# Side-chain edits in a minibinder against a HicB-like antitoxin

The target is a HicB-like antitoxin domain-containing protein from Bacillaceae.

Target sequence: MPMYKFYAMIDREKLDGTGHYMVSFPDVENCFTYGEDMQEAVSNAHDALRELLIVEEQRGKGIPKASKLPDLVLKQGASYVLIEVNTDVKREAV

Starting binder: MRLKSIVAGSDGDEAIVILEPGDDEELLKAFIEKVAELLDVDDVEVEERRDPRKGTRLIYIIARRLRKRFSNEDYKEIFRELLRFIRRFLRRR

Computed backbone of the complex, before any changes:
């Protein structure tokens, strides 16, 4: 039932000569992830978003409205990936 | 050690830094102190959990009662400073 889809912005950056991928969500504040490659960045983004949304649902907070891609102000050079999360904790009980 | 994420509640009073610790206990202790420094808190709570997908250890470093509300840009810079800290520590090995 609580299925969410948010775009993640994945930005390549170099820090002291070493590259990585920084992930943020244009519509979701305070959720940041990282990966040394794209697959890790996407996997971590999914996990962090899901955890944040579960907590916000449990606290009764309003969940932000997800933007459609044409409505986003796109950063040049960044990749945008649609992240789907299911906040149904019964499926992943432990 | 692999830094995974920073997640902060919408109330602005709590932040959680999540990582896979690896085997280097000295790095972990130093990293926890660095997190407390960057978030400007006197202490943090540390919890061990297990990644339900990978089965690996996770460390949650929980800062409660933040003294100020950090912006998204502040959190991004904190993330970068933590990455620098890890990389510099490992290069000295």
């Amino acid at each position: 039932m609580p299925m969410y889809k948010f775009y993640a912005m994945i930005d390549r950056e170099k820090l002291d000569g070493t590259g990585h991928y920084m992930v943020s969500f244009p519509d979701v504040e305070n959720c940041f992830t990282y990966g040394e490659d794209m697959q890790e960045a996407v996997s971590n983004a999914h996990d962090a978003l899901r955890e944040l949304l579960i907590v916000e649902e449990q606290r009764g907070k309003g969940i932000p409205k997800a933007s459609k891609l044409p409505d986003l102000v796109l950063k040049q050079g960044a990749s945008y990936v649609l992240i789907e999360v299911n906040t149904d904790v019964k499926r992943e009980a432990v | 050690m692999r830094l995974k994420s920073i997640v902060a509640g919408s109330d602005g009073d709590e932040a959680i830094v999540i990582l896979e610790p690896g085997d280097d206990e000295e790095l972990l202790k130093a990293f926890i102190e660095k997190v407390a420094e960057l978030l400007d808190v006197d202490d943090v709570e540390v919890e061990e959990r297990r990644d339900p997908r990978k089965g690996t250890r996770l460390i949650y470093i929980i800062a409660r009662r933040l003294r100020k509300r950090f912006s998204n840009e502040d959190y991004k810079e904190i993330f970068r400073e933590l990455l620098r800290f890890i990389r510099r520590f490992l290069r000295r090995r």

All structures and changes in binding described here are computational predictions, not measurements.

## The binder's strands and second helix

The first mutant combines K4Q, Y60H and L83E, and predicted affinity falls. In the binder's first strand, Gln4 loses the hydrogen bond that lysine makes to target Asn44, while in the fourth strand His60 no longer bonds to target Glu51. In the second helix, Glu83 bonds to target Tyr34 but gives up leucine's contacts with target Leu15 and His20. Any of these losses could be responsible.

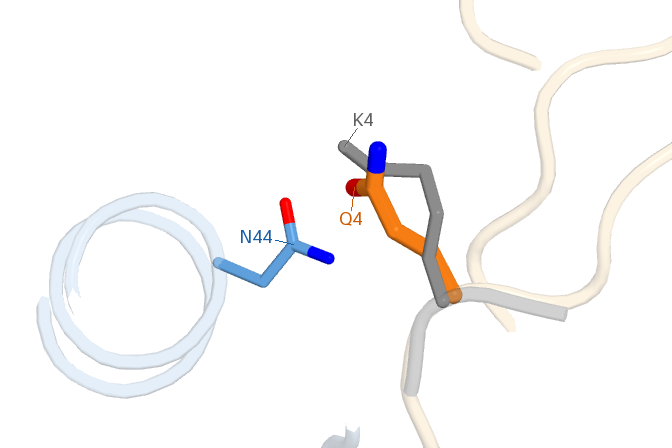
K4Q is shown near target Asn44, with the old side chain in gray, the new one in orange and target residues in blue. Only one of the repeated predictions is pictured each time, with dashes for its possible hydrogen bonds; the text goes by what most predictions agree on, which may be fewer bonds.

With N72M and R80A, both in the second helix, the modelled interface deteriorates. Met72 rests against target Glu29 and Phe32, but cannot reproduce asparagine's hydrogen bond to the backbone of target Asn30. Ala80 forfeits arginine's salt bridge with target Glu13 and only grazes target Leu15.

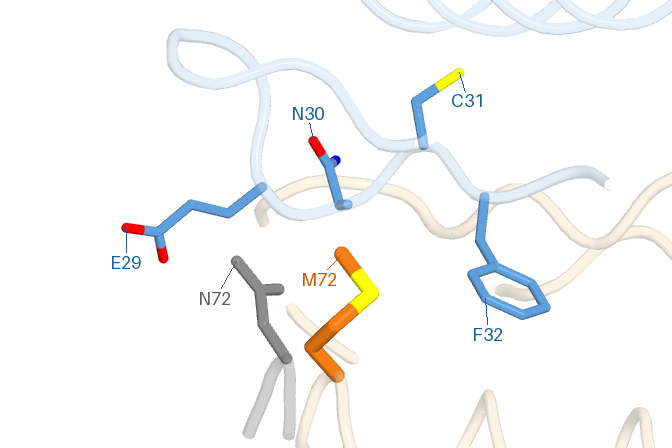
N72M is shown with target Glu29, Asn30, Cys31 and Phe32.

I6Y and V7I, in the first strand, raise predicted affinity greatly and are carried forward as the running best. Tyr6 keeps the backbone pairing with target Phe32. Valine at position 7 touches target Ala48 and Leu52, whereas isoleucine reaches Cys31, Glu51 and Leu52. The larger aliphatic group may fill the space between the target's strand and helix better, although the edits are not tested separately.

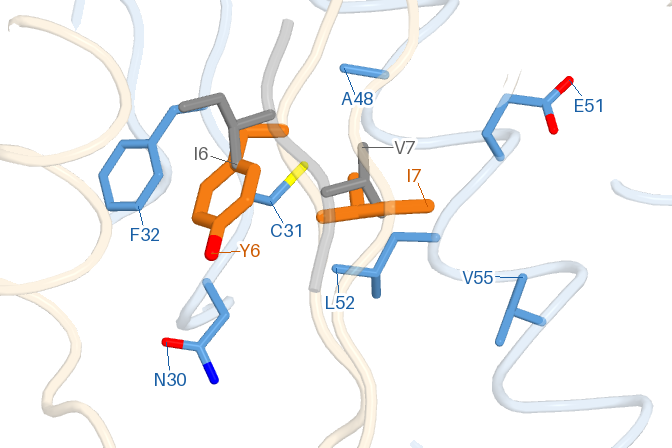
V7I and I6Y are shown with target residues including Cys31, Phe32, Glu51 and Leu52.

Predicted affinity falls with R80E and R84M in the second helix. Glu80 puts a negative charge beside target Glu13, replacing attraction with likely repulsion. Met84 still touches target Leu15 and Asp16 but cannot form a salt bridge with the latter.

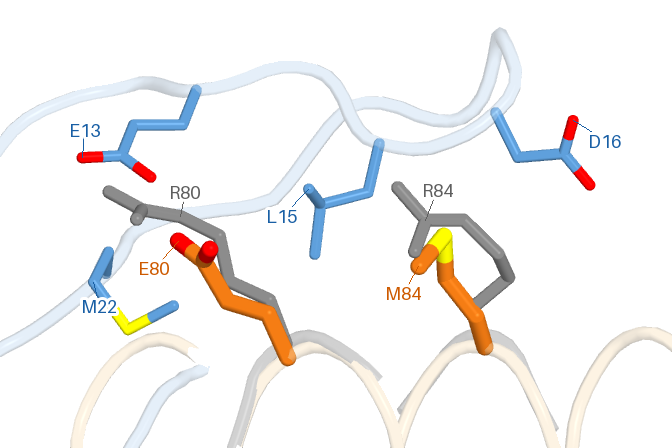
R80E and R84M are shown with target Glu13, Leu15, Asp16 and Met22.

Pairing D11V with N72L makes the modelled interface deteriorate. The binder's loop residue Asp11 forms salt bridges with target Arg59 and Lys61, which valine hardly reaches. Leu72, like methionine, gains contact with target Phe32 while losing the bond to the target's Asn30 backbone.

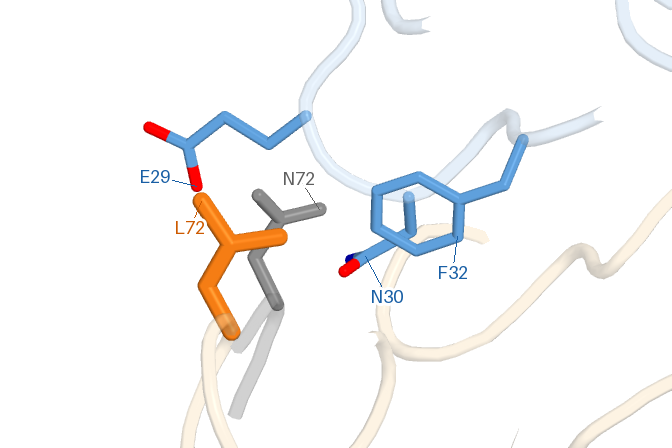
N72L is shown with target Glu29, Asn30 and Phe32.

## The target's Arg59 and the face around Phe32

E14I alone improves the modelled interface and joins the running best. This second-strand edit exchanges a salt bridge with target Arg59 for nonpolar contact with the same residue. Isoleucine suits a strand and can lie along arginine's aliphatic stem, which may be worth more here than the ion pair.

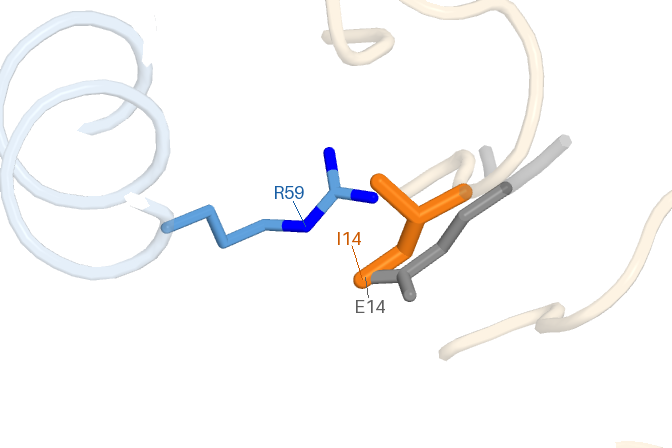
E14I is shown beside target Arg59.

For K4E, N72W and R80S together, predicted affinity falls steeply. Glu4 retains a backbone bond to target Thr33 but loses the bond to Asn44. Trp72 lies against target Ser24 and Phe32 instead of bonding to Asn30, and Ser80 has no salt bridge with target Glu13.

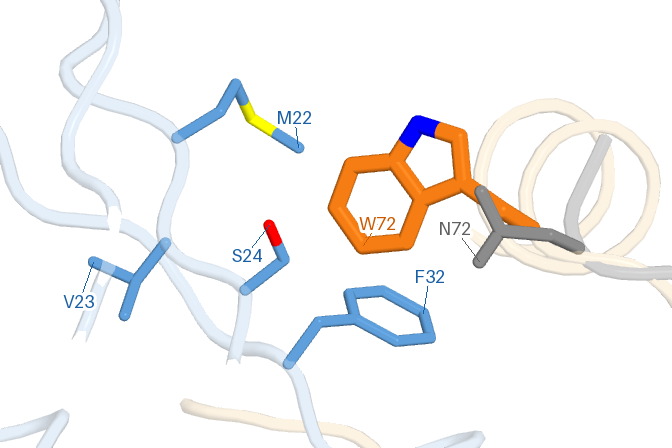
N72W is shown with target Met22, Val23, Ser24 and Phe32, with the old binder superimposed on the new pose.

The modelled interface deteriorates in the mutant bearing D11Q, P52L and K76W. Neutral Gln11 still touches target Lys61, but the salt bridges with it and Arg59 disappear. Loop position 52 only brushes target Glu92 before and after. In the second helix, Trp76 adds target Met22 to lysine's contact with Phe32, so the lost charge pairing is the most visible cost.

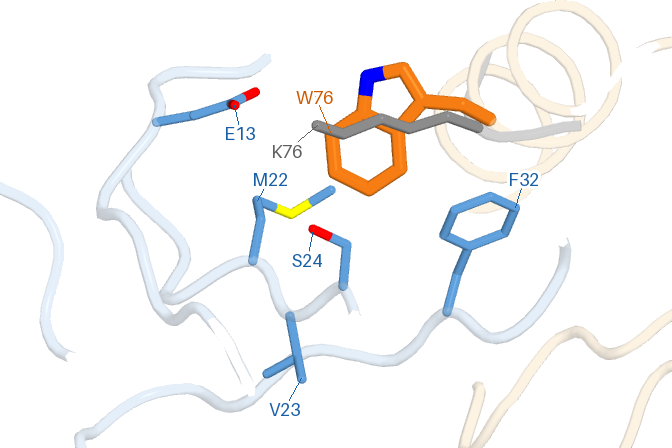
K76W is shown with target Glu13, Met22, Val23, Ser24 and Phe32.

I7T, F79Y and R84K bring a large fall in predicted affinity. Thr7 places a hydroxyl among target Cys31, Ala48 and Leu52, a largely nonpolar setting, and loses contact with Glu51. In the second helix, Tyr79 loses phenylalanine's contact with target Phe32. Lys84 keeps its charge but not the salt bridge with target Asp16.

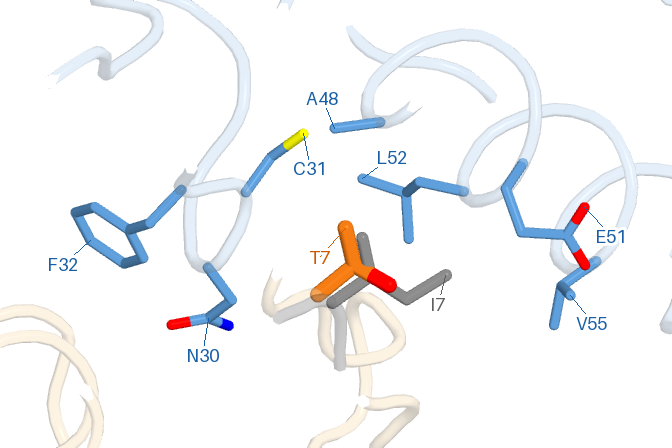
I7T is shown with target residues including Cys31, Ala48, Glu51 and Leu52.

With I18M and R80T, predicted affinity falls. Second-strand position 18 touches target Glu51 as either residue. Thr80 keeps target Leu15 but loses Met22 and the Glu13 salt bridge. Binder Lys76 pairs with that glutamate instead, apparently without making up the deficit.

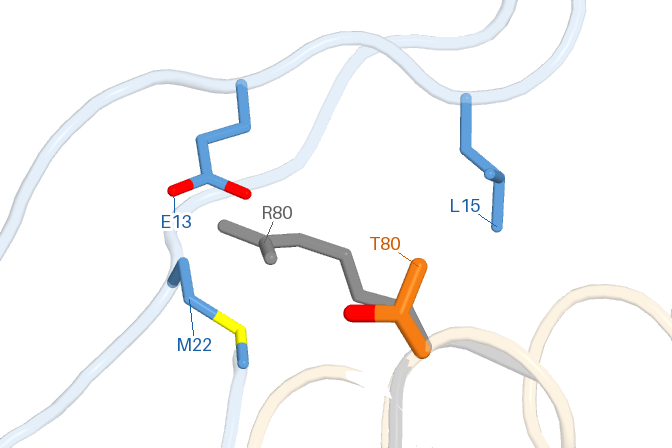
R80T is shown with target Glu13, Leu15 and Met22.

The modelled interface deteriorates sharply with N72K and L83F. Lys72 bonds to the target backbone at Phe25 rather than Asn30. Phe83 keeps leucine's partners and also reaches target Asp16, but binder Arg84 loses its salt bridge there, possibly through crowding by the ring.

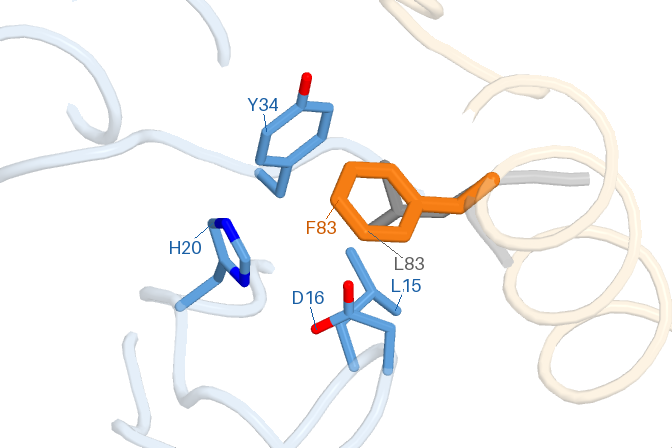
L83F is shown with target Leu15, Asp16, His20 and Tyr34.

Combining S5Y and F79S lowers predicted affinity. Binder Phe79 covers target Met22, Phe32, Thr33 and Tyr34, a patch that serine is too small to span. Position 5, in the first strand, moves from target Ala48 to Thr33 and Tyr34, and neighbouring binder Tyr6 loses its backbone pairing with target Phe32.

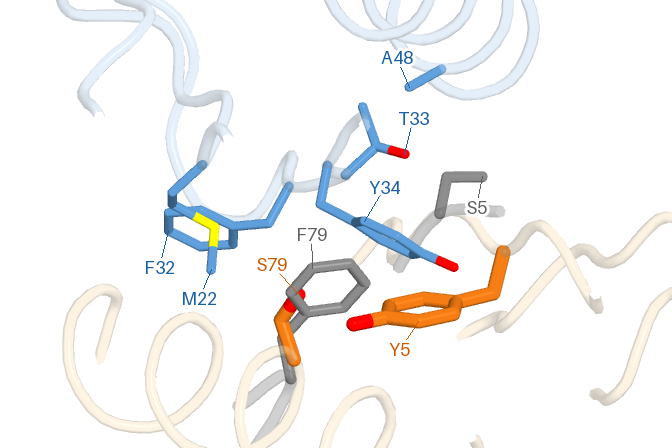
F79S and S5Y are shown with target Met22, Phe32, Thr33, Tyr34 and Ala48.

## The target's helix and the patch around Leu15

Y60W leaves predicted affinity essentially unchanged, and the running best stays as it is. Tryptophan gives up tyrosine's hydrogen bond to target Glu51 but still lies against it and also reaches Val55. The extra surface may offset the missing bond.

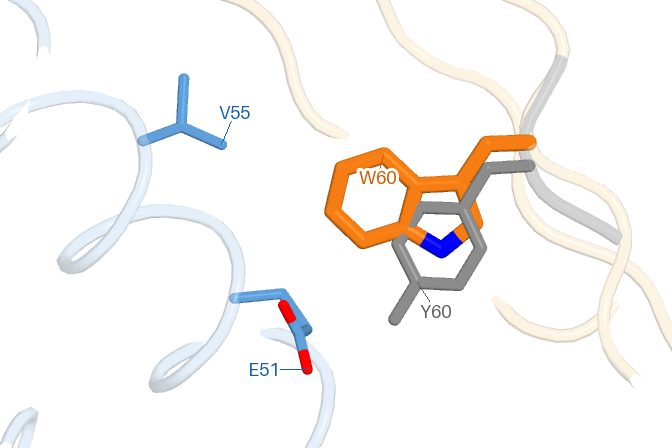
Y60W is shown with target Glu51 and Val55.

F79L and R80K cause the modelled interface to deteriorate. Leu79 retains target Met22 and Phe32 but not Thr33 or Tyr34. Lys80 stays against target Leu15 and Met22 without bridging to Glu13, suggesting that positive charge alone does not reproduce arginine's reach and geometry.

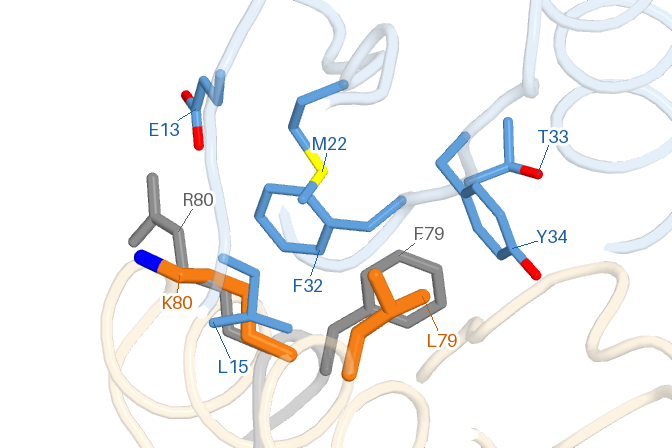
F79L and R80K are shown with target Glu13, Leu15, Met22, Phe32, Thr33 and Tyr34.

A large drop in predicted affinity follows K4Y, A8S and R80Y. Tyr4 bonds to target Asp47 instead of Asn44, and Ser8, also in the first strand, loses alanine's backbone pairing with target Asn30. Tyr80 offers target Glu13 a neutral hydrogen bond in place of the salt bridge.

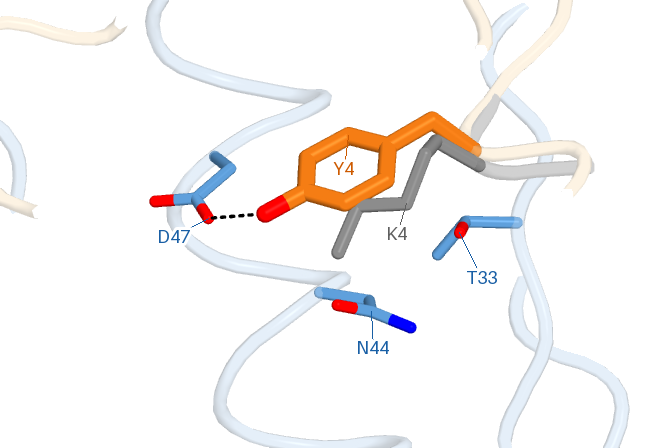
K4Y is shown with target Thr33, Asn44 and Asp47.

With Y6I, Y60W and R87F, the modelled interface improves, and this mutant becomes the running best. The restored Ile6 adds side-chain contact with target Phe32 to its backbone pairing, while Trp60 lies against target Glu51. In the second helix, Phe87 trades arginine's hydrogen bond to target His20 and salt bridge with Glu36 for nonpolar contact with Leu15 and His20. Since Y60W alone is neutral, the gain probably involves position 6 or 87. The return to Ile6 also points to V7I as the likelier source of the earlier gain.

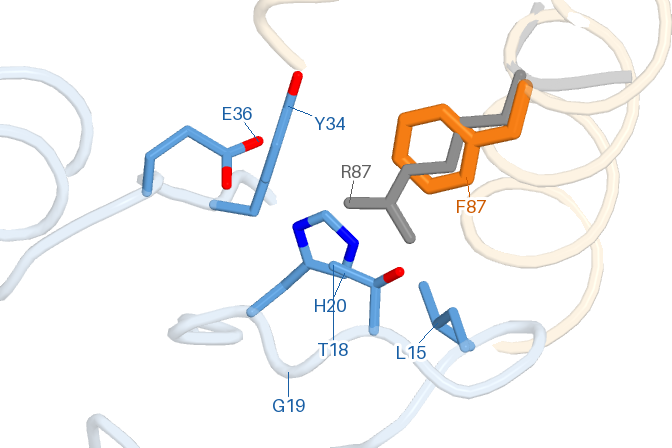
R87F is shown with target residues including Leu15, His20, Tyr34 and Glu36.

## The pairing strand and the ends of the second helix

Predicted affinity falls markedly with R2H and N72Y. In the first strand, Arg2 bonds to target Tyr34 and forms a salt bridge with Glu40, whereas histidine makes no lasting contact. Tyr72 bonds to target Ser24 but, like every replacement tried here, loses the bond to the Asn30 backbone.

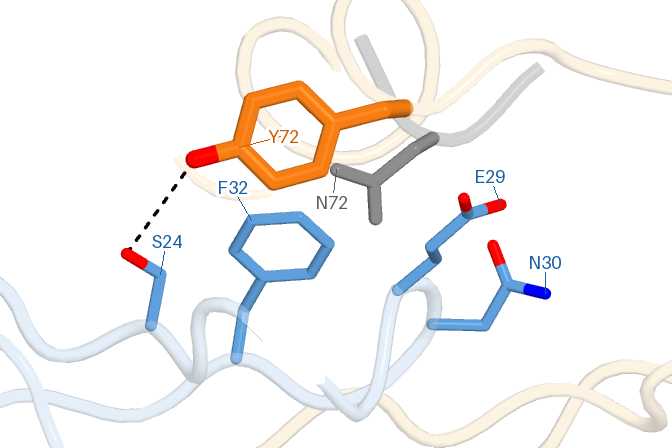
N72Y is shown with target Ser24, Glu29, Asn30 and Phe32.

Under I6D and R88E, the modelled interface deteriorates greatly. Asp6 preserves the backbone pairing with target Phe32 but loses the side-chain contact and brings a charge near a hydrophobic ring. Late in the second helix, Glu88 abandons arginine's salt bridge with target Asp16.

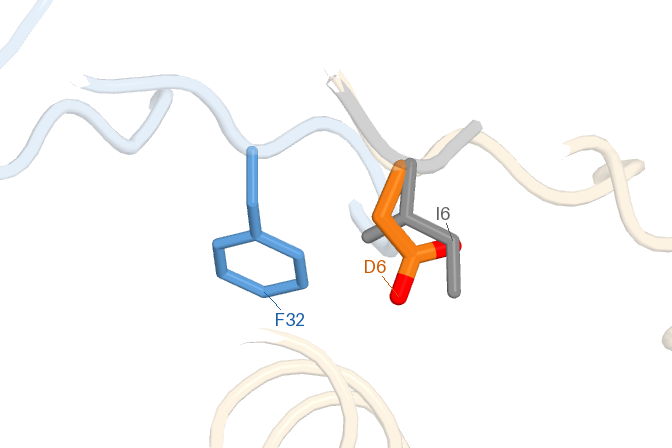
I6D is shown beside target Phe32.

I7L makes no appreciable difference to predicted affinity and is not kept. Leucine retains target Glu51 and Leu52 and touches Ala48 instead of Cys31, suggesting that either aliphatic shape fits.

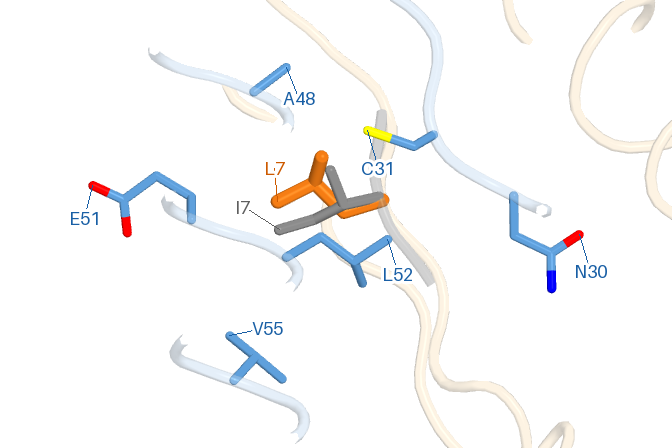
I7L is shown with target residues including Cys31, Ala48, Glu51 and Leu52.

## The whole interface

The best design overall carries V7I, E14I, Y60W and R87F, with position 6 back at isoleucine. Its predicted affinity is far above that of the starting binder, and its interface is modelled with confidence.

Final binder: MRLKSIIAGSDGDIAIVILEPGDDEELLKAFIEKVAELLDVDDVEVEERRDPRKGTRLIWIIARRLRKRFSNEDYKEIFRELLRFIFRFLRRR

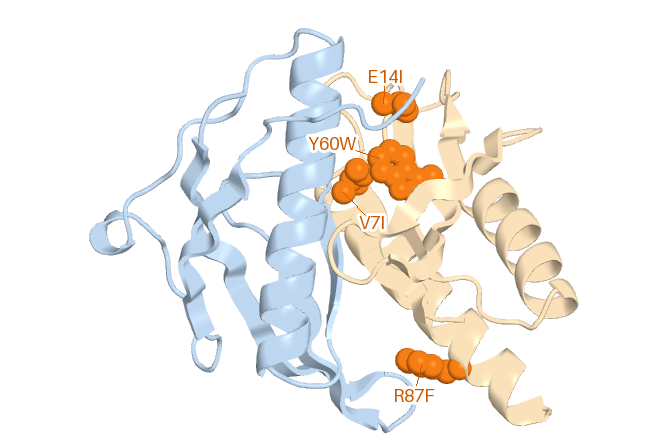
The final complex is shown with the target in pale blue, the binder in pale orange and side chains that differ from the start as orange spheres.

The predictions favor a binder strand whose backbone at positions 6 and 8 pairs with target Phe32 and Asn30, with a hydrophobic residue at 6 and isoleucine or leucine at 7 facing target Leu52. They also favor isoleucine at 14 against target Arg59 and accept tyrosine or tryptophan at 60 against target Glu51. On the binder's second helix, Phe79, Leu83 and Phe87 cover the target surface formed by Leu15, His20, Met22, Phe32 and Tyr34.

Around this core, the predictions favor keeping specific polar partners: binder Arg2 with target Glu40, Lys4 with Asn44, Asp11 with Arg59 and Lys61, Asn72 with the Asn30 backbone, Arg80 with Glu13, and Arg84 and Arg88 near Asp16. They disfavor polar side chains at binder positions 6 and 7, smaller ones at 79, larger ones at 72, and acidic ones facing target Glu13 or Asp16. These preferences come mostly from combined edits, so the weight of each position remains an inference.